# Nanobody substitutions against Helicobacter ribonuclease P protein

Target, the ribonuclease P protein component from Helicobacter: MKLDSLKTKLEFDFVYKNAKKFFYKHFILYALRISHHQPPHFRDKKILQSIQSRKAAIYLGFSISRKIGKANKRNLLKRRIKAIVYENSAHYEGLIFIFVAKDGATSLAFPMLKRDVLSAFTRAYDMLCFPSQKSSLKKRYECY

Starting nanobody, numbered sequentially along the chain: EVQLVESGGGLVQAGGSLRLSCVASGITVSSNVLAWYRQPPGNERDWVATIFDDILILADSVKGRFTVSRDNAKNTLYLQMNSLEPEDTATYYCWDRNNKIWGQGTLVTVSS

This is the structural model for those sequences.
Amino acid sequence: MKLDSLKTKLEFDFVYKNAKKFFYKHFILYALRISHHQPPHFRDKKILQSIQSRKAAIYLGFSISRKIGKANKRNLLKRRIKAIVYENSAHYEGLIFIFVAKDGATSLAFPMLKRDVLSAFTRAYDMLCFPSQKSSLKKRYECY
Amino acid sequence: EVQLVESGGGLVQAGGSLRLSCVASGITVSSNVLAWYRQPPGNERDWVATIFDDILILADSVKGRFTVSRDNAKNTLYLQMNSLEPEDTATYYCWDRNNKIWGQGTLVTVSS
Repeated sequence: MKLDSLKTKLEFDFVYKNAKKFFYKHFILYALRISHHQPPHFRDKKILQSIQSRKAAIYLGFSISRKIGKANKRNLLKRRIKAIVYENSAHYEGLIFIFVAKDGATSLAFPMLKRDVLSAFTRAYDMLCFPSQKSSLKKRYECY
Repeated sequence: EVQLVESGGGLVQAGGSLRLSCVASGITVSSNVLAWYRQPPGNERDWVATIFDDILILADSVKGRFTVSRDNAKNTLYLQMNSLEPEDTATYYCWDRNNKIWGQGTLVTVSS
């Protein structure tokens, strides 16, 4: 299972433009389904293809303003979220995520952070990746 | 072999309650990511709820009216449906995300 990051401003902007938003008390999660996205513009299509060429199952970006906390606290938050997602990565394949921190995110106790992160990522998967086709019950149910 | 068998569907009047069961074999209900979906007549299958460890996530349309629980001794997942509306009429399916297995479904009809 491979977890990769978003690398460039263009990649972040693409995800912000096309993703569904999931609002939590201390963060917003942006989520985009890789395999079912067909961007209308050639440039956006090339950005998606560039992301896909890295052959990761999950992509994760962070937006954590300096106003949220000191650098060590922000880095700890990132490490904790990456660990939670990596440990449960089989349940989230085929998605691109951006985690946008809000006030209080760096102050959450780990059990509370883990609960909210798992809830958000699982909700995103269930809303974006369930089968919409009714023509065959034998069709594979995949996000990716 | 993994199997999920739903039961408890039937005809109920609006405002009523119903509890659906999903009996599992070949898995342990406490260890898998399990979900309820529903398929209204003539429509696509819609997500209803997911349970993952001790975390329950409900679709907005059923929040406050539905809940999910487990009985580990009976290896059974439950969907408790309260304050039923005609729009809740559907075939309800249990889904095991880990093995990508559907149950056969149980029909719920809510009359006005």

All structures were modeled, so every effect on binding is a prediction rather than a measurement.

## Step 1: K100M

The starting design served as the incumbent. Its K100, in CDR3, had no steady contact with the target.

The K100M variant probably bound far less strongly, and it had no reliable modeled pose. The contacts did not explain why removing this positive charge mattered. The substitution was discarded.

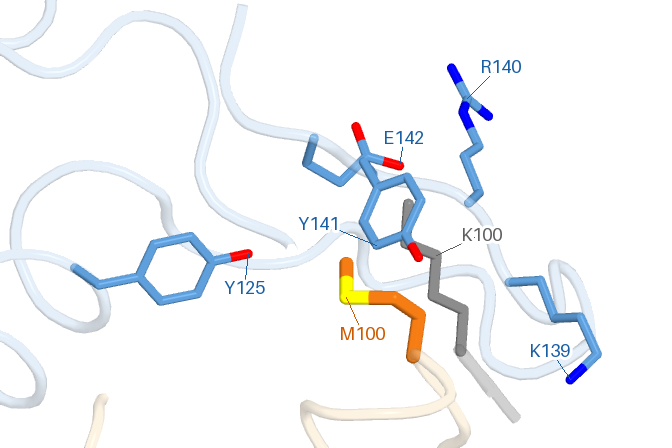
K100M with target Y125, K139, R140, Y141 and E142, showing the old side chain in gray, the new one in orange and target residues in blue. In every panel, a dashed line is a polar contact in that particular model; a bond that most other predictions lack is treated as absent in the text.

## Step 2: R97K+N98Y

In CDR3, R97 formed a salt bridge with target D126, hydrogen-bonded to the backbone of target H91 and lay against target Y125. Its neighbor N98 only grazed target H91.

Introducing R97K+N98Y was predicted to lower binding sharply, and the pair was dropped. The model could not place the variant with confidence. Lysine kept the charge but lacked arginine's flat guanidinium group, which can engage several partners at once. That may have mattered, as may the bulk added at 98.

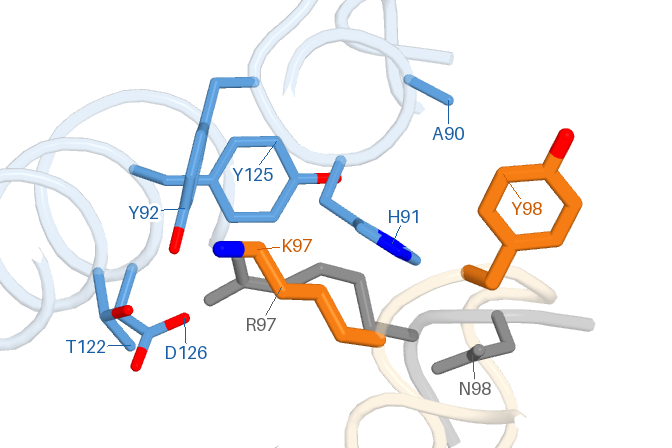
R97K+N98Y with target H91, Y92, Y125 and D126.

## Step 3: F52Y+D54W

Both positions lay in CDR2, where F52 rested against target N88 and H91, and D54 brushed target R115.

F52Y+D54W greatly weakened predicted binding and was not kept. No dependable pose emerged. Both substitutions added bulk, and one removed a negative charge near a target arginine, so crowding and lost attraction were both plausible causes.

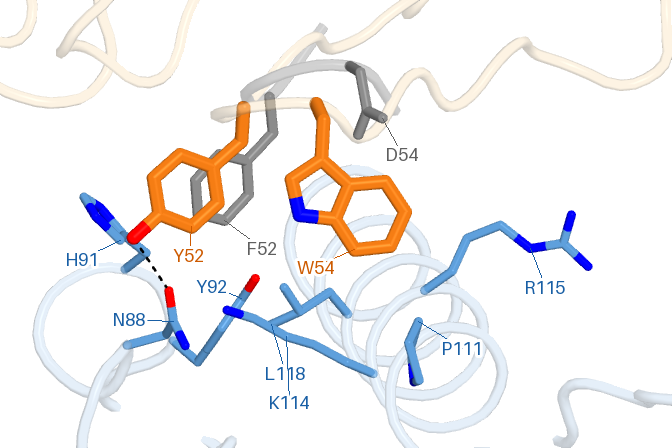
F52Y+D54W with target N88, H91, R115 and L118.

## Step 4: F52I+I57M

This step replaced the F52 ring beside target N88 and H91, together with CDR2 residue I57, which lay across target helix residues S119, T122 and R123.

Given F52I+I57M, modeled binding dropped steeply, and the incumbent stayed. The variant's placement was uncertain. Methionine, longer and more flexible than isoleucine, may have fitted the helix poorly, but the two effects could not be separated.

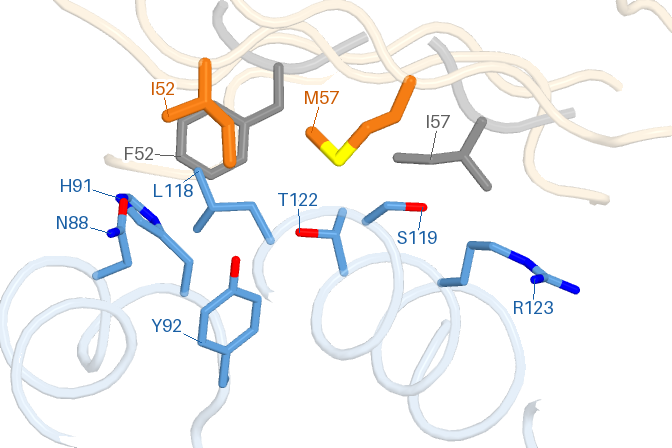
F52I+I57M with target N88, H91, S119, T122 and R123.

## Step 5: T50Y+I55S

In CDR2, T50 touched target T122 and hydrogen-bonded to target D126, while I55 covered target R115, L118 and S119.

Predicted affinity following T50Y+I55S turned out much lower, and neither substitution was retained. There was no trustworthy pose. Tyrosine may have been too large for the space threonine filled, and serine offered little nonpolar surface to target L118.

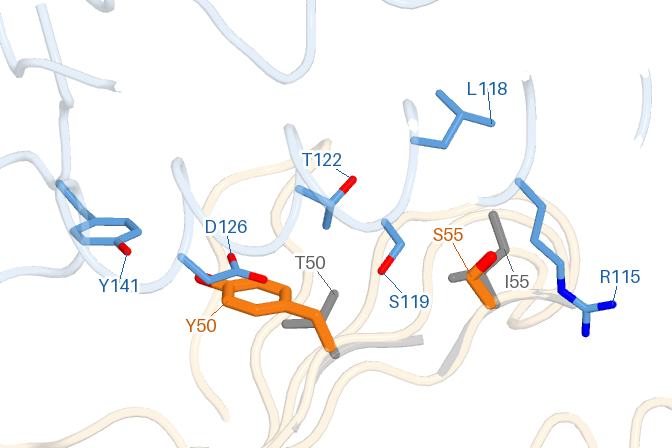
T50Y+I55S, laid onto the incumbent's pose, with target R115, L118, S119, T122 and D126.

## Step 6: R97W

Binder R97, which linked target H91, Y125 and D126, was replaced on its own.

The R97W form was expected to grip the target far less tightly and was set aside. It found no convincing pose. Tryptophan offered a broad flat surface but no charge to pair with target D126, which suggested that packing alone could not replace the arginine.

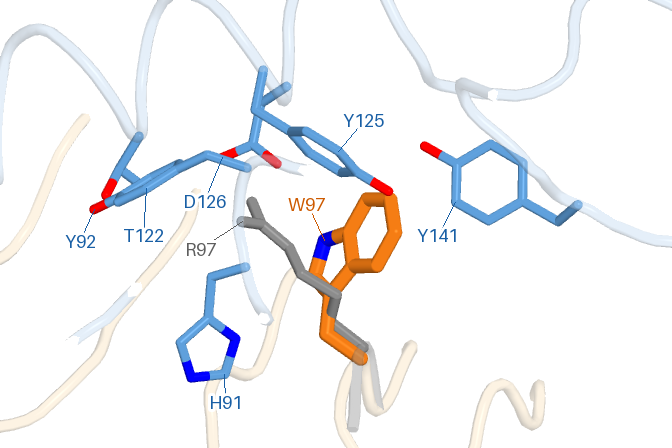
R97W, laid onto the incumbent's pose, with target H91, Y125 and D126.

## Step 7: F52G

This substitution removed the whole side chain that binder F52 presented to target N88 and H91.

The F52G variant probably bound much less strongly, so the incumbent stood. Its pose could not be established. Glycine likely left a gap at the interface and may also have loosened the CDR2 backbone.

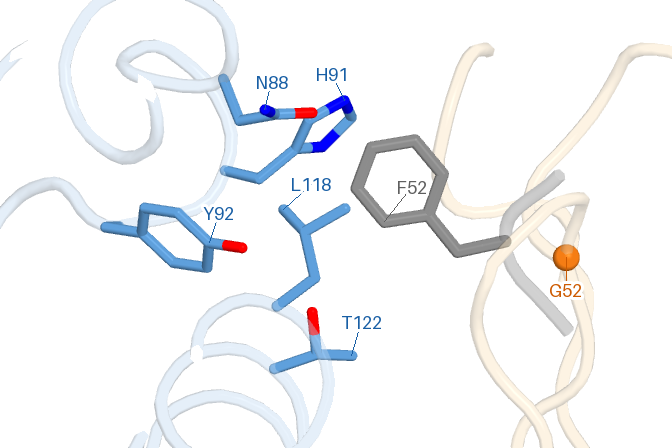
F52G with target N88, H91, L118 and T122.

## Step 8: R97Y

Tyrosine took the place of binder R97, the salt-bridge partner of target D126 and a contact for target H91 and Y125.

Introducing R97Y was predicted to lower binding severely, and it was rejected. No reliable complex was obtained. A hydroxyl can donate a hydrogen bond, but it apparently could not stand in for arginine's charge and multiple donors.

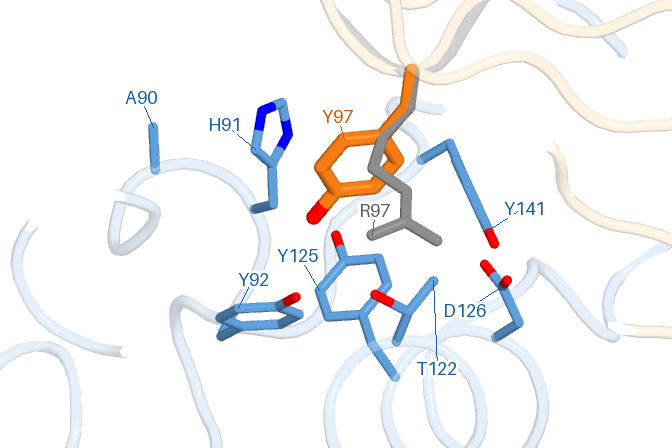
R97Y, laid onto the incumbent's pose, with target H91, Y125 and D126.

## Step 9: T50K

Binder T50, which sat against target T122 and hydrogen-bonded to target D126, became lysine.

T50K weakened computed binding by a wide margin and was discarded. The model settled on no clear pose. Although lysine could in principle pair with target D126, it may have been too long for this spot, and binder R97 already supplied a positive charge there.

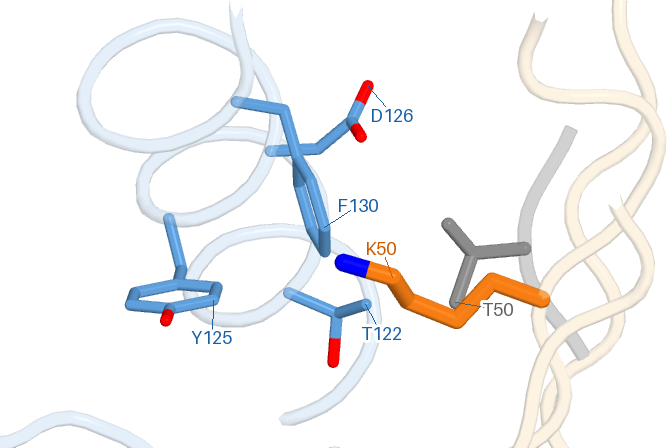
T50K with target T122, Y125, D126 and F130.

## Step 10: T50Y+K100Y

Tyrosines replaced binder T50, the contact for target T122 and D126, and binder K100, which had no lasting partner.

Modeled binding, given T50Y+K100Y, dropped heavily, and the incumbent was unchanged. The pose was again unresolved. The result fitted a need for a small residue at 50, but changing K100 alone had also been costly, so either substitution could have been responsible.

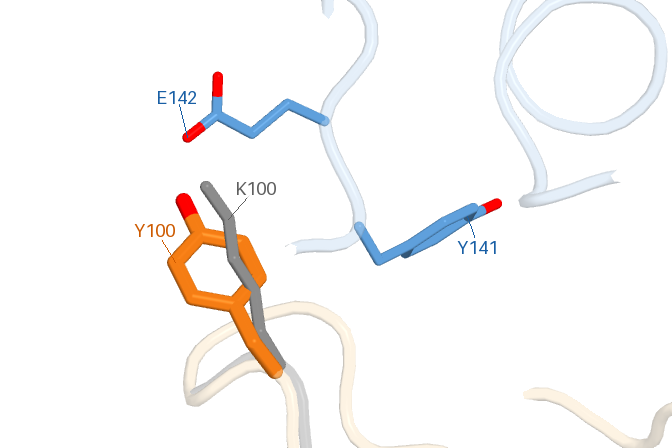
K100Y, laid onto the incumbent's pose, with target Y141 and E142.

## Step 11: F52M+N98E

Binder F52 leaned on target N88 and H91, and binder N98 made only a glancing contact with the same histidine.

Predicted affinity following F52M+N98E turned out lower, and the pair was not adopted. The variant lacked a credible pose. Methionine may have been too flexible to pack well, or the new negative charge may have distracted neighboring binder R97 from its target partners.

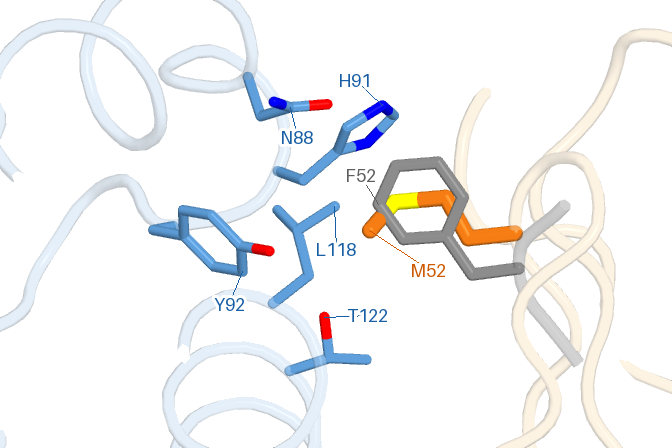
F52M with target N88, H91, L118 and T122.

## Step 12: F52I+I55V

In CDR2, F52 met target N88 and H91, while I55 lay over target R115, L118 and S119.

The F52I+I55V form was predicted to grip the target far more tightly and became the incumbent. Binder I52 kept target N88 and exchanged H91 for T122, and binder V55 retained the partners of the isoleucine it replaced. Binder framework residue W102 gained a hydrogen bond to the backbone of target S132.

Smaller, branched nonpolar side chains may have let CDR2 seat better against the target's helices. Neither substitution was tested alone, and F52I had fared poorly alongside I57M, so its value evidently depended on its neighbors.

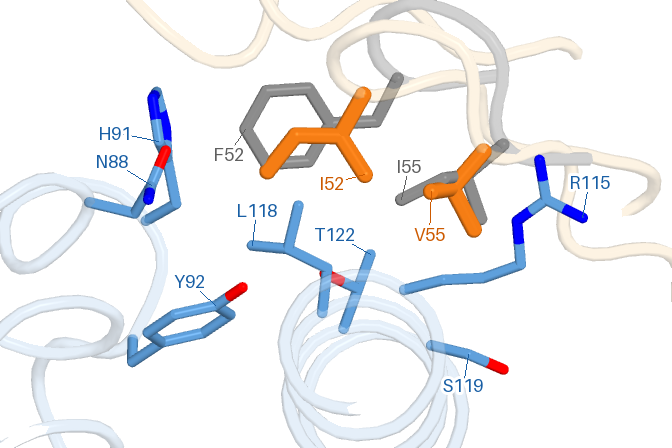
F52I+I55V with target N88, H91, R115, L118, S119 and T122.

## Step 13: V33R+K100R

V33, in CDR1, rested on target H91, whereas K100, in CDR3, had no stable contact.

The V33R+K100R variant probably bound far less strongly than the new incumbent and was dropped. It could not be positioned reliably. K100R preserved the charge, making a long, charged arginine at 33 the more obvious suspect, though this was not isolated.

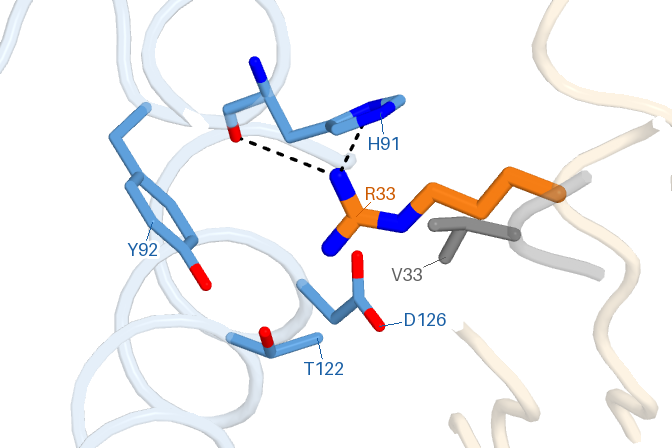
V33R with target H91, Y92, T122 and D126.

## Step 14: V33T+I52V

Binder V33 lay against target H91, and binder I52 against target N88 and T122.

Introducing V33T+I52V was predicted to lower binding greatly, so the incumbent remained. Binder T33 still touched target H91 and added a hydrogen bond to it, but binder V52 only skimmed target N88, H91, L118 and T122. The pose shifted: binder W95 left target P131, binder W102 lost its bond to target S132, and both tryptophans met target Y141.

Valine may have been too short to fill the space at 52, or the polar threonine may have drawn the binder out of position. The extra hydrogen bonding did not compensate.

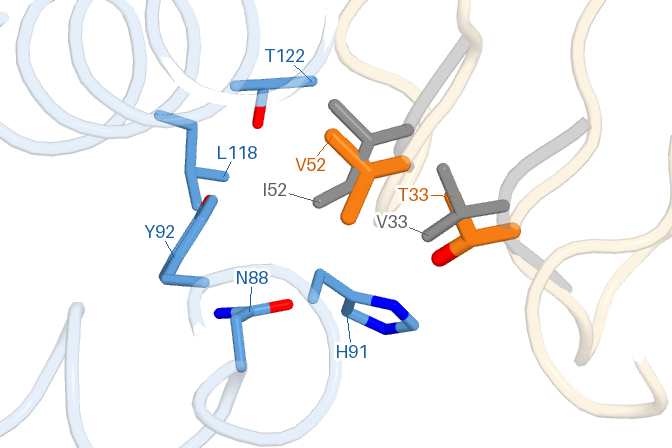
V33T+I52V with target N88, H91, L118 and T122.

## Step 15: V33Y+N99S

This pair changed V33, the CDR1 contact for target H91, and N99, a CDR3 residue without a steady partner.

V33Y+N99S strongly weakened predicted binding and was rejected. No secure pose was found. The tyrosine may have crowded target H91, although an effect of serine on the CDR3 loop could not be excluded.

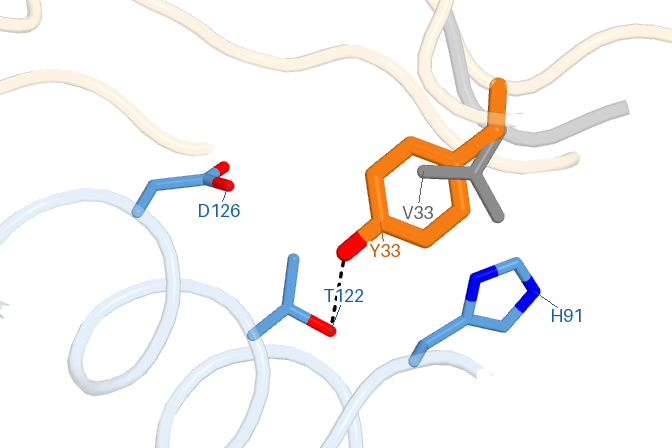
V33Y with target H91, T122 and D126.

## Step 16: I52Y+R97D

Binder I52 touched target N88 and T122. Binder R97 lay against target H91 and Y125, bonded to the H91 backbone and paired with target D126.

Given I52Y+R97D, computed binding dropped sharply, and the pair was discarded. The binder's placement was indeterminate. Aspartate at 97 likely turned attraction to target D126 into repulsion, while tyrosine returned a bulky ring to 52.

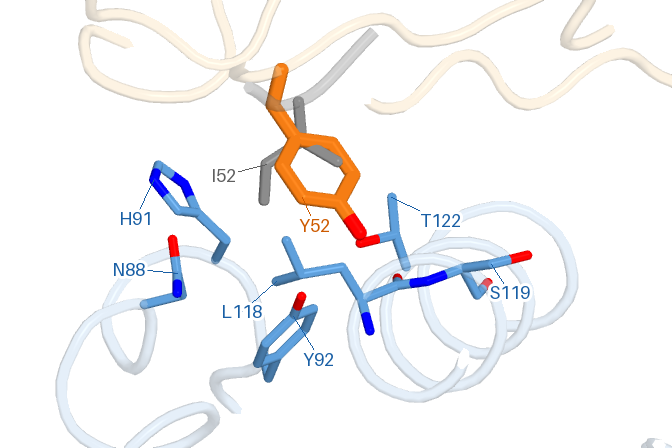
I52Y, laid onto the incumbent's pose, with target N88, H91, L118 and T122.

## Step 17: N32H+L58I

N32, in CDR1, had no consistent target contact. L58, in CDR2, hydrogen-bonded through its backbone to target R123.

Predicted affinity following N32H+L58I turned out higher, and both substitutions entered the incumbent. Binder H32 likewise had no steady contact, binder I58 kept the backbone bond, and binder W102 lost its bond to target S132. These contacts did not explain the gain, which may have come indirectly through loop shape.

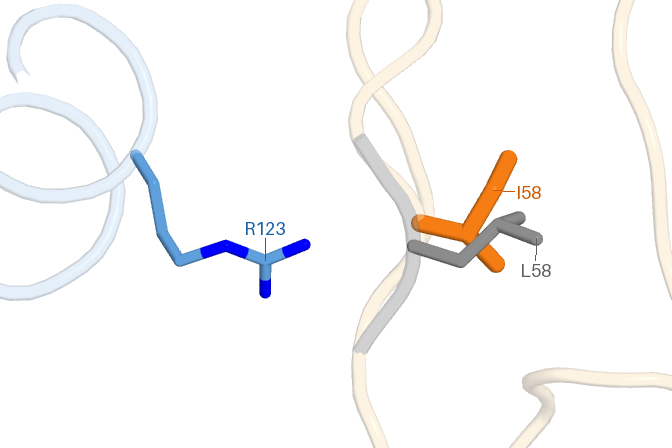
L58I with target R123.

## Step 18: I57V

Binder I57, which spanned target S119, T122 and R123, was shortened by one carbon.

The I57V form was expected to grip the target more tightly and became the incumbent. Binder V57 kept target T122 and R123 but no longer reached S119. In the binder's framework, R45 came to rest on target Q133, Y37 lost target F130, and K63 came near the like charge of target R123. The smaller side chain may have let the binder settle slightly differently on the helix, consistent with the poor showing of the pair containing the longer methionine.

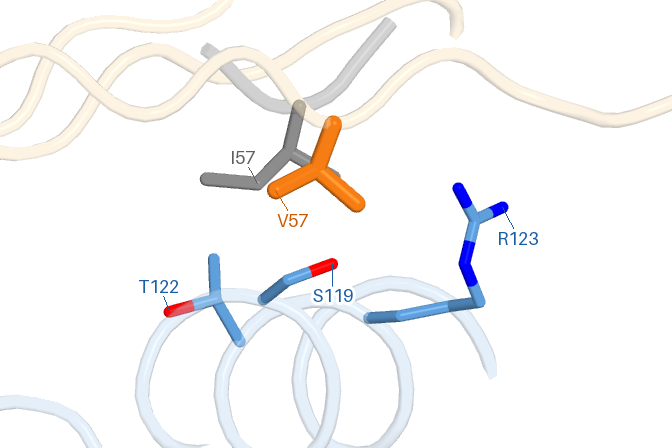
I57V with target S119, T122 and R123.

## The best design and what the target favored

The best design carried N32H+F52I+I55V+I57V+L58I. It had a confidently modeled interface and was predicted to bind far more strongly than the starting nanobody.

Final sequence: EVQLVESGGGLVQAGGSLRLSCVASGITVSSHVLAWYRQPPGNERDWVATIIDDVLVIADSVKGRFTVSRDNAKNTLYLQMNSLEPEDTATYYCWDRNNKIWGQGTLVTVSS

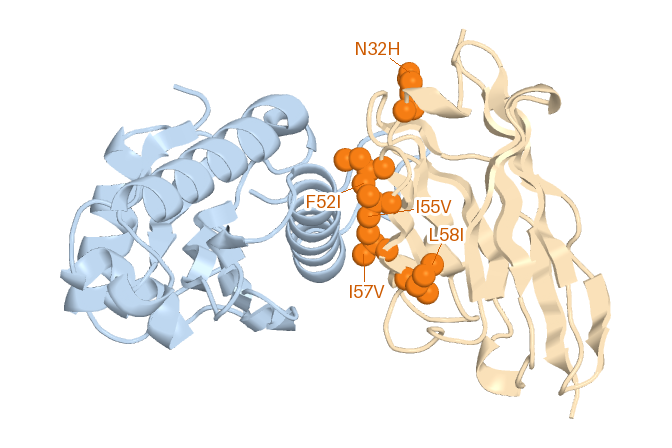
The final complex, with the target in pale blue, the binder in pale orange and side chains that differ from the start as orange spheres.

The predictions favored a polar anchor at target D126. Binder R97 formed the salt bridge while also holding target H91 and Y125, and binder T50 and W47 added hydrogen bonds to the aspartate. Every variant that replaced R97 or T50 fared far worse, pointing to arginine at 97 and a small hydroxyl-bearing residue at 50.

Along the target helix from R115 to R123, the predictions favored compact, branched nonpolar side chains: binder I52 against target L118 and T122, V55 against target R115, L118 and S119, and V57 against target T122 and R123. Valine also remained the preferred residue at binder 33, facing target H91. Target R123 took a backbone hydrogen bond from binder I58 and a salt bridge from binder D60, while the target loop at P131 and Q133 met binder Y37, W95, W102 and R45. D60, W47 and these loop-facing residues were never varied.

The predictions argued against long or bulky residues at binder 33 and 50, against stripping the side chain from 52, and, less certainly, against valine at 52 or serine at 55. They also favored keeping binder K100, despite its lack of steady contact. Overall, they preferred modest trimming of CDR2 around an intact polar anchor to the addition of large aromatic groups or new charges.